Target, 5'-deoxynucleotidase: MGSITSKIADEEREAAQAVQYQADKINRRVLAAREGGNVLRCHTVPHHGQYSVGKHSYDALSLLLLLHPEPSMNLVKAVLWHDCAERFVGDMPAPAKWLNQALGEEYEKAEREAQEASGLALPDLTEEEQNWLTAVDRVELLLWAEEQSALGNRHIQGLMTASWGWLAQNAAKVPQEVRDFVEGFVWRRLDNDPRN

Starting design, an 87-residue minibinder: MSPSEREKLRKRLKYEMFILILQLIYSLVAKKVDEDLVVDILRKAAANLREAGQPHEIQKLLEYAKSKLIELHGIEKYERIMKKFNG

Predicted structure:
Amino acid sequence: MGSITSKIADEEREAAQAVQYQADKINRRVLAAREGGNVLRCHTVPHHGQYSVGKHSYDALSLLLLLHPEPSMNLVKAVLWHDCAERFVGDMPAPAKWLNQALGEEYEKAEREAQEASGLALPDLTEEEQNWLTAVDRVELLLWAEEQSALGNRHIQGLMTASWGWLAQNAAKVPQEVRDFVEGFVWRRLDNDPRN
Amino acid sequence: MSPSEREKLRKRLKYEMFILILQLIYSLVAKKVDEDLVVDILRKAAANLREAGQPHEIQKLLEYAKSKLIELHGIEKYERIMKKFNG
């Protein structure tokens, strides 16, 4: 009686602990996603409106879903959450990283640890999936910068130059569907300009 | 040229044109424009469009460059570049 009763109680306690562990894990991931999405981007550049990680992630994911013929769930999750953990530790100014390689490496370690602690550690991506993630991430920023320029934002020129420069230097890694979109974006602006 | 070879050529010219368009935009949005580089890119892009059987698109390319150069760098910069391009 007592031995059987004690064994049943142990099994019930272990099952309850497993349920609690999964609930805590889910809760940490939900909170990390909500907190990450609220982080504001481009805070050192004057710009019109707000540009949150959440808005950026929605727009990058929208590009992925509209351009990619059949994205994996891993790729979808990666695009949606790639910036959440990296934004928690804040940006390290480039001069600090250039002046001290060891400090830069410790900063990157802190970013990885924050990502793991958040529960949003992303799955490994194939090379093609990584190219897609990088491409939609960069093209989203490019589109945002071009919109800011169209609104008259003269402070955006450095970011616009960097965004176009990245595409020019990395075109071989950009998926064909994204290249077609970017090319069409350029030509459509010429065709749709009211002054044409 | 075989149909397979024609298709391979078409894909190569399309990819090269994409690269040239990116290089052009990148050079035009830079804080300091390199006039000789822009002229070289425009000439290469025009040659690509001719080889691809699309010479009518050259004017669209030049209108884009004109718009960006005048907006970002002023009409005198545009005029110098076009003088070099046409010379």

The site was a mostly helical surface toward the target's C-terminus, where nonpolar residues such as Trp164, Leu167, Val186 and Trp187 lay beside charged ones such as Arg179, Asp180, Glu183 and Asp191. The starting binder met it with helices 1 and 3. All structures and binding effects described here were predicted by computation, and none was measured at the bench. Each trial was compared with its parent, the best design up to that point.

Trial 1 was p.Ile25Tyr in binder helix 1, where the isoleucine had rested against target Trp164 and Val186. Checked in silico, it looked like a downgrade, and the parent stayed. Tyr25 still touched Trp164 and hydrogen-bonded to target Glu146, but it left Val186 and the binder shifted. Binder Tyr15 gained contact with target Ala171, while binder Val29 lost target Thr161 and binder Lys60 lost its salt bridge to target Asp191. The ring was probably too large for this spot.

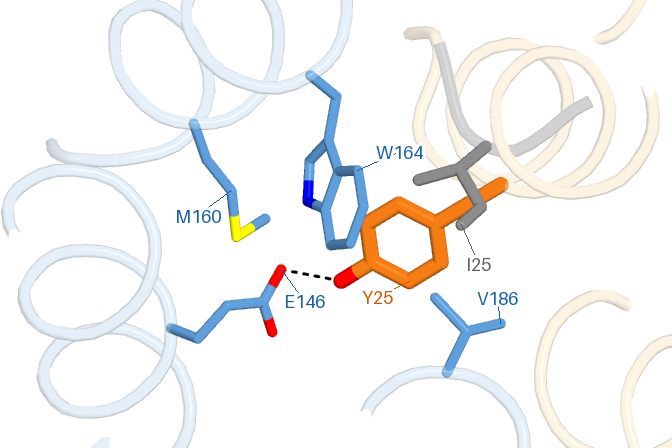
Binder p.Ile25Tyr, with the old side chain in gray, the new one in orange and target Glu146, Met160, Trp164 and Val186 in blue. These views use one predicted model apiece and draw its polar contacts as dashes; the discussion ignores those that don't recur across predictions.

Trial 2, p.Lys14Arg, replaced a helix 1 lysine that formed a salt bridge with target Asp180. Scoring suggested essentially unchanged binding, so the lysine remained. Arg14 made the same bridge, and either positive side chain seemed able to serve that acid.

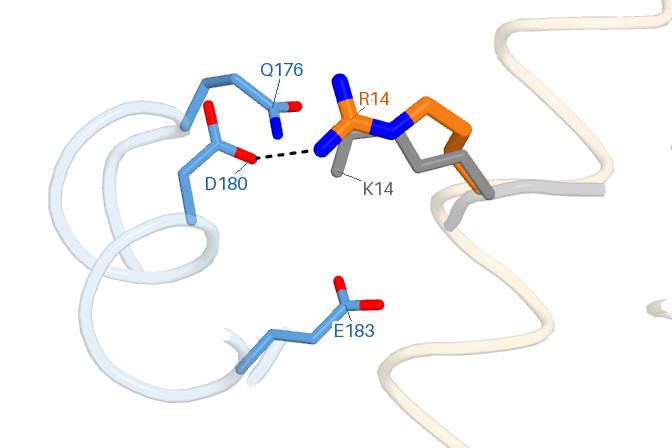
Binder p.Lys14Arg beside target Gln176, Asp180 and Glu183.

Trial 3 was p.Lys60Met in helix 3. The lysine had leaned on target Trp187 and paired with target Asp191. In this variant, predicted binding was about as strong as in the parent, which was retained. Met60 kept the tryptophan contact without the salt bridge, while binder Leu61 reached Trp187 and binder Glu71 hydrogen-bonded to target Ser149. Either the bridge was worth little or these gains offset its loss.

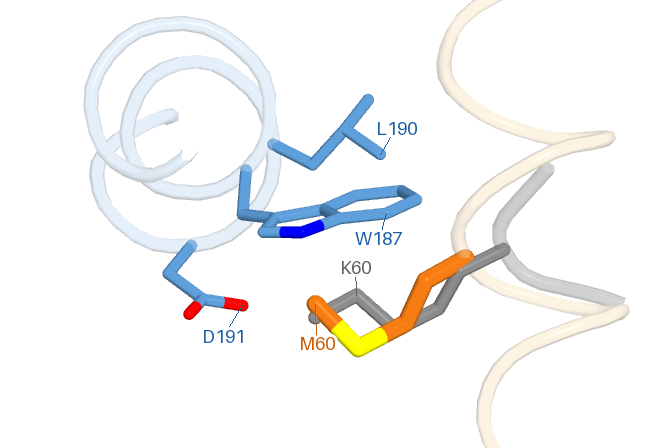
Binder p.Lys60Met with target Trp187, Leu190 and Asp191.

Trial 4, p.Glu57Arg, reversed the charge of a helix 3 residue that had only grazed target Trp187. One would expect this variant to bind more tightly than the parent, and it was carried forward. Arg57 settled against Trp187, although binder Lys60 lost its own contact with that ring. Arginine has a long chain and a flat, positive tip that suit an aromatic surface, and its charge probably also fitted the nearby target acids better than glutamate's had.

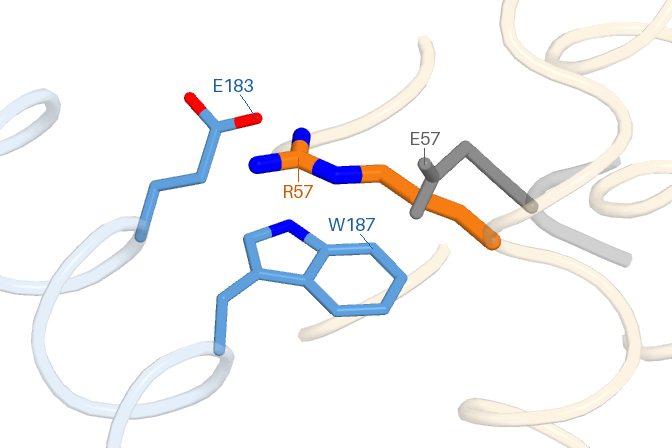
Binder p.Glu57Arg near target Glu183 and Trp187.

Trial 5 was p.Ile25Tyr + p.Glu63Gly. Binder Ile25 had contacted target Trp164 and Val186, and Glu63, in helix 3, had brushed target Asn196. I'd call the pair a predicted loser for binding, and neither substitution was kept. Tyr25 again traded Val186 for target Glu146, Gly63 made no lasting contact, and the backbone of binder Val29 lost its hydrogen bonds to target Gln157 and Thr161. The resemblance to trial 1 pointed toward the tyrosine, but glycine tends to loosen helices and may have contributed.

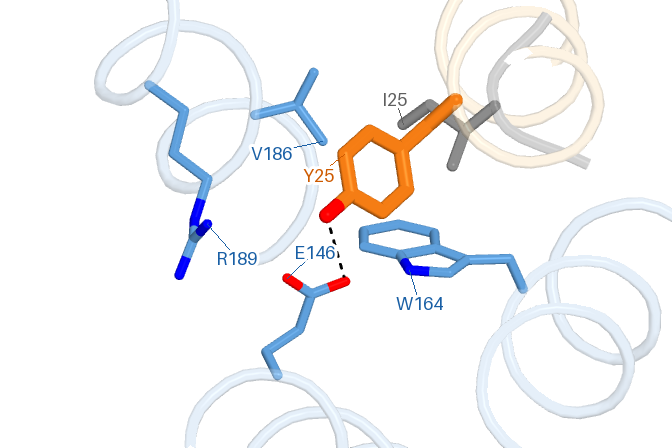
Binder p.Ile25Tyr among target Glu146, Trp164, Val186 and Arg189.

Trial 6, p.Arg57Trp, replaced the arginine lying against target Trp187. With tryptophan swapped in, the design ended up a weaker binder in the model, so Arg57 stayed. Trp57 touched both Trp187 and target Asp191, so contact alone did not explain the drop. A likely reading was that this position benefited from positive charge beside an acidic surface, which a bulky neutral ring could not supply.

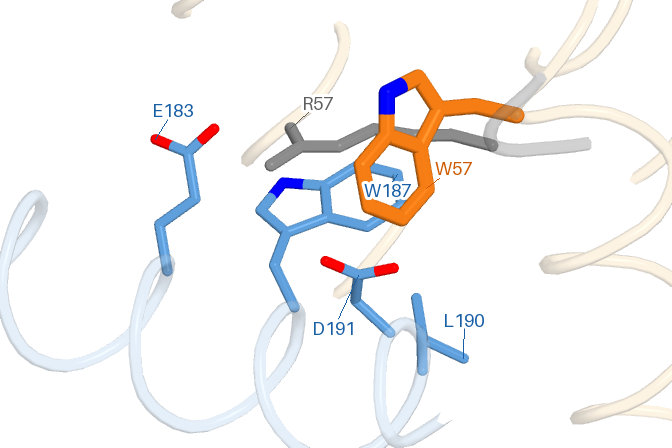
Binder p.Arg57Trp with target Glu183, Trp187, Leu190 and Asp191.

Trial 7 was p.Phe18Glu in helix 1, where the ring had lain against target Arg179, Val182 and Glu183. The in silico check indicated a downgrade, and the substitution was dropped. Glu18 formed a salt bridge with Arg179 and a hydrogen bond with target Gln176, but it also sat close to the negative charges of target Asp180 and Glu183. Repulsion and the loss of nonpolar packing probably outweighed the new polar contacts.

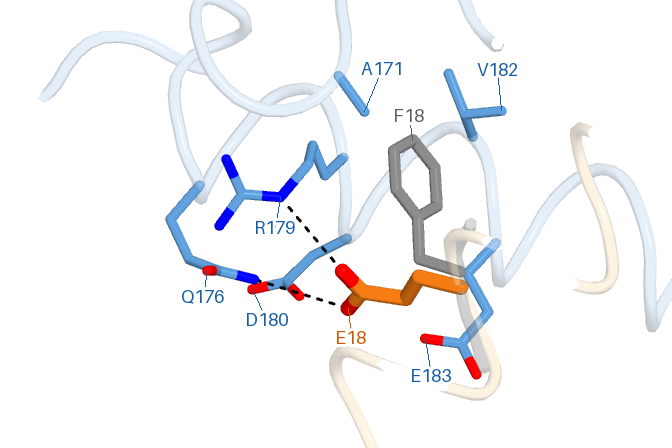
Binder p.Phe18Glu facing target Gln176, Arg179, Asp180, Val182 and Glu183.

Trial 8, p.Glu63Arg, changed the helix 3 glutamate that only just reached target Asn196. Scoring suggested much the same binding, and the parent stood. Arg63 made fuller contact with Asn196, while binder Tyr26 came away from target Trp164 and binder Val29 from target Met160. Packing against the last residue of the target chain may have been worth little, or been cancelled by those losses.

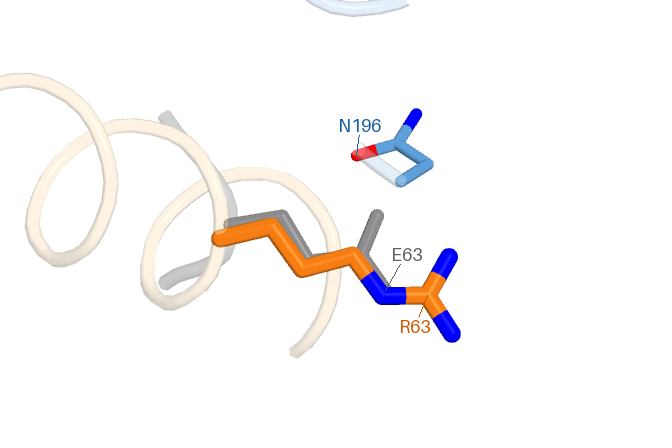
Binder p.Glu63Arg next to target Asn196.

Trial 9 was p.Leu61Ile, at a helix 3 leucine that sat against target Trp187. In this variant, the computed association was stronger than in the parent, and Ile61 was carried forward with Arg57. The isoleucine touched the same tryptophan. Elsewhere, binder Lys14 gained a salt bridge to target Glu183, and binder Val29 lost contact with target Met160. Branching closer to the backbone may have seated the helices a little differently, but the contacts gave no clear explanation.

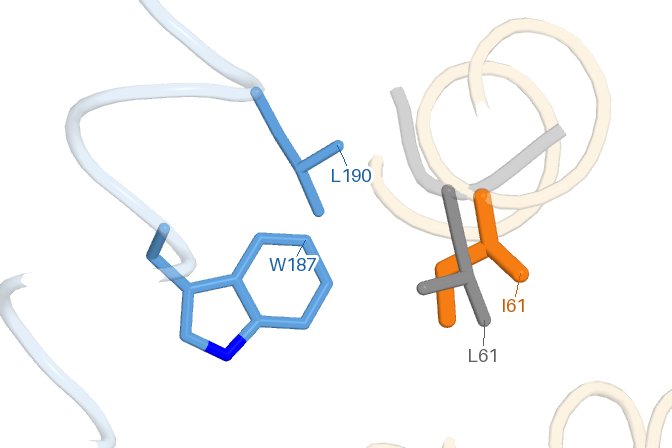
Binder p.Leu61Ile beside target Trp187 and Leu190.

Trial 10 was p.Leu22Ala + p.Glu63Asn. Binder Leu22, in helix 1, had pressed against target Trp164, Leu167 and Ala168, while binder Glu63 had only skimmed target Asn196. One would expect this variant to bind far more tightly, and it became the parent. Ala22 kept the Leu167 and Ala168 contacts, and Asn63 hydrogen-bonded to Asn196. Binder Tyr15 gained contact with target Ala171 and a hydrogen bond to the backbone of target Ala172. Binder Met17 reached target Glu183, and binder Lys68 no longer sat near the like charge of target Arg189.

A small, helix-friendly alanine plausibly let helix 1 settle more snugly, while the neutral amide may have suited the end of the target chain. Neither substitution was tried alone, so the gain belonged to the pair.

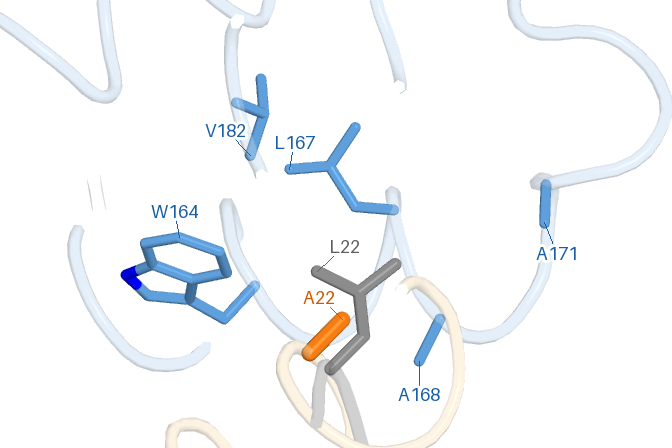
Binder p.Leu22Ala with target Trp164, Leu167, Ala168 and Ala171.

Trial 11 was p.Val29Thr + p.Asn63Arg. Val29, at the end of binder helix 1, had touched target Met160 and Thr161, with a hydrogen bond from its backbone to the latter. Binder Asn63 had hydrogen-bonded to target Asn196. I'd call the pair neutral for predicted binding, and it was not kept. Thr29 gave up the packing but added a side-chain hydrogen bond to Thr161 and a backbone one to target Gln157. Arg63 both bonded to and rested on Asn196. The added contacts may have roughly repaid the lost nonpolar ones.

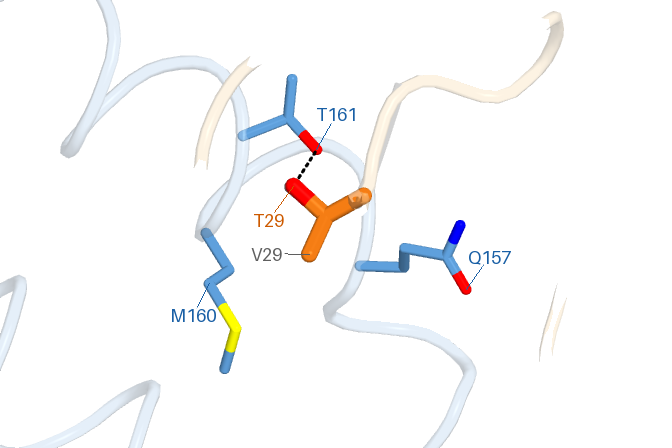
Binder p.Val29Thr near target Gln157, Met160 and Thr161.

Trial 12 was p.Ile21Leu + p.Gln23Met, both in helix 1. Ile21 had nestled against target Glu183, Val186 and Trp187, and Gln23 had hardly met target Ala168. With both swapped in, the design was predicted to bind much like the parent, which stayed. Leu21 held Val186 and Trp187 but not Glu183, Met23 remained peripheral, and binder Leu72 picked up target Arg154. An aliphatic residue of the same size apparently preserved the packing that mattered at position 21.

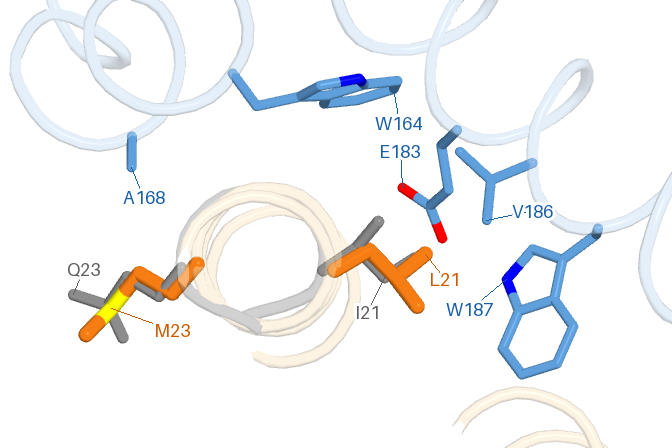
Binder p.Ile21Leu + p.Gln23Met with target Ala168, Glu183, Val186 and Trp187.

Trial 13 was p.Arg6Lys + p.Ala30Ser. Arg6, early in binder helix 1, had no persistent target contact, and Ala30, in the following loop, had lightly touched target Thr161. Checked in silico, the pair looked like a wash and was set aside. Lys6 still found no steady partner, and Ser30 only grazed target Gln157 and Thr161. Both positions were probably too marginal for such mild changes to matter.

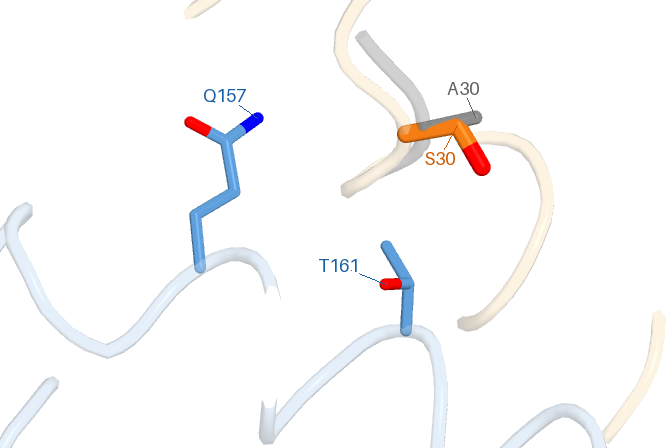
Binder p.Ala30Ser beside target Gln157 and Thr161.

Trial 14, p.Ile21Tyr, returned to the helix 1 isoleucine that contacted target Glu183, Val186 and Trp187. Scoring suggested far poorer binding, and Ile21 was retained. Tyr21 kept Val186 and reached target Trp164, but left Glu183 and Trp187. The losses spread across the binder's helices: Met17 came off target Glu183, Leu49 came off target Trp187, and Arg57 lost the salt bridge it made to target Asp191 in the parent. Since leucine had been tolerated here, the bulky, polar-tipped ring was the likely problem.

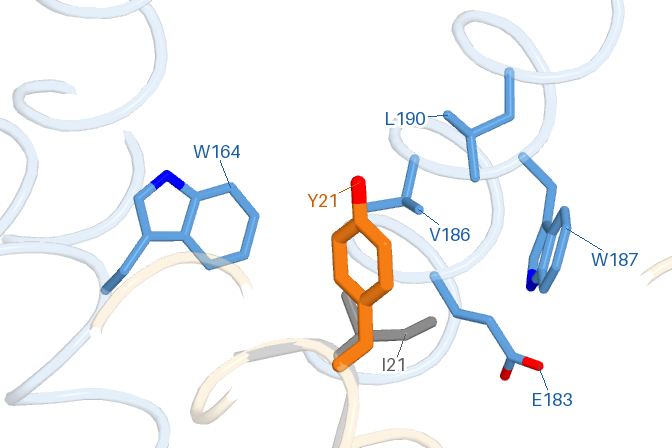
Binder p.Ile21Tyr among target Trp164, Glu183, Val186 and Trp187.

Trial 15 was p.Tyr26Ser in helix 1, where the ring had covered target Thr161, Trp164 and Gly165. In this variant, modelled binding was about as strong as in the parent, so Tyr26 stayed. Ser26 still touched Trp164 and hydrogen-bonded to the backbone of Thr161, while binder Met17 and Val29 lost their packing against target Glu183 and Thr161, respectively. The new hydrogen bond may have compensated, or the ring may have contributed less than its size implied.

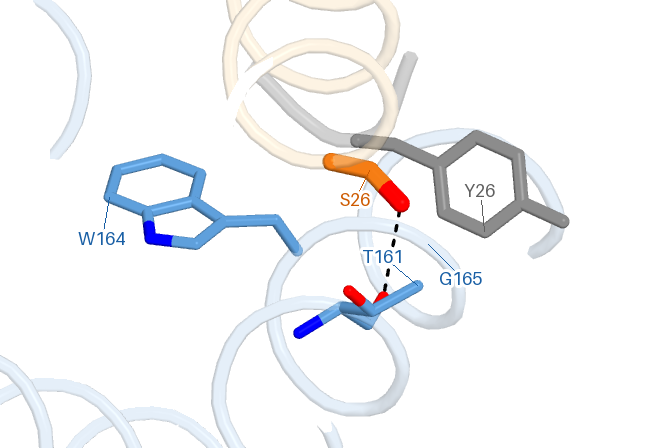
Binder p.Tyr26Ser with target Thr161, Trp164 and Gly165.

The best design overall was that of trial 10, carrying p.Leu22Ala + p.Glu57Arg + p.Leu61Ile + p.Glu63Asn. It was predicted to bind far better than the starting design, and its interface was modelled with confidence.

Final sequence: MSPSEREKLRKRLKYEMFILIAQLIYSLVAKKVDEDLVVDILRKAAANLREAGQPHRIQKILNYAKSKLIELHGIEKYERIMKKFNG

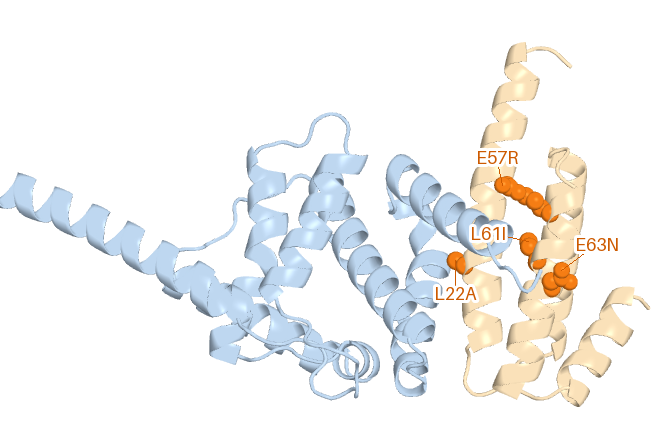
The whole final complex, with the target in pale blue, the binder in pale orange and the side chains that differ from the start as orange spheres.

Taken together, the predictions favored a closely fitted, largely nonpolar face on binder helix 1. Phe18 covered target Leu167, Ala171, Arg179 and Val182, a medium aliphatic residue at position 21 met target Val186 and Trp187, and Ile25 met target Trp164 and Val186. Around this core, binder Tyr15 and Val29 supplied packing and hydrogen bonds, and either lysine or arginine at position 14 paired with target Asp180. On helix 3, the predictions favored Arg57 and Ile61 against target Trp187, with the arginine's charge near target Asp191. They also strongly favored the combination of a small Ala22, facing target Leu167 and Ala168, with a hydrogen-bonding Asn63 at target Asn196.

Binder positions 6, 23, 26, 29, 30 and 60 tolerated the substitutions tried, without predicted benefit. What the predictions argued against was tyrosine in the aliphatic positions 21 and 25, an acid in place of Phe18, and tryptophan in place of the positive Arg57.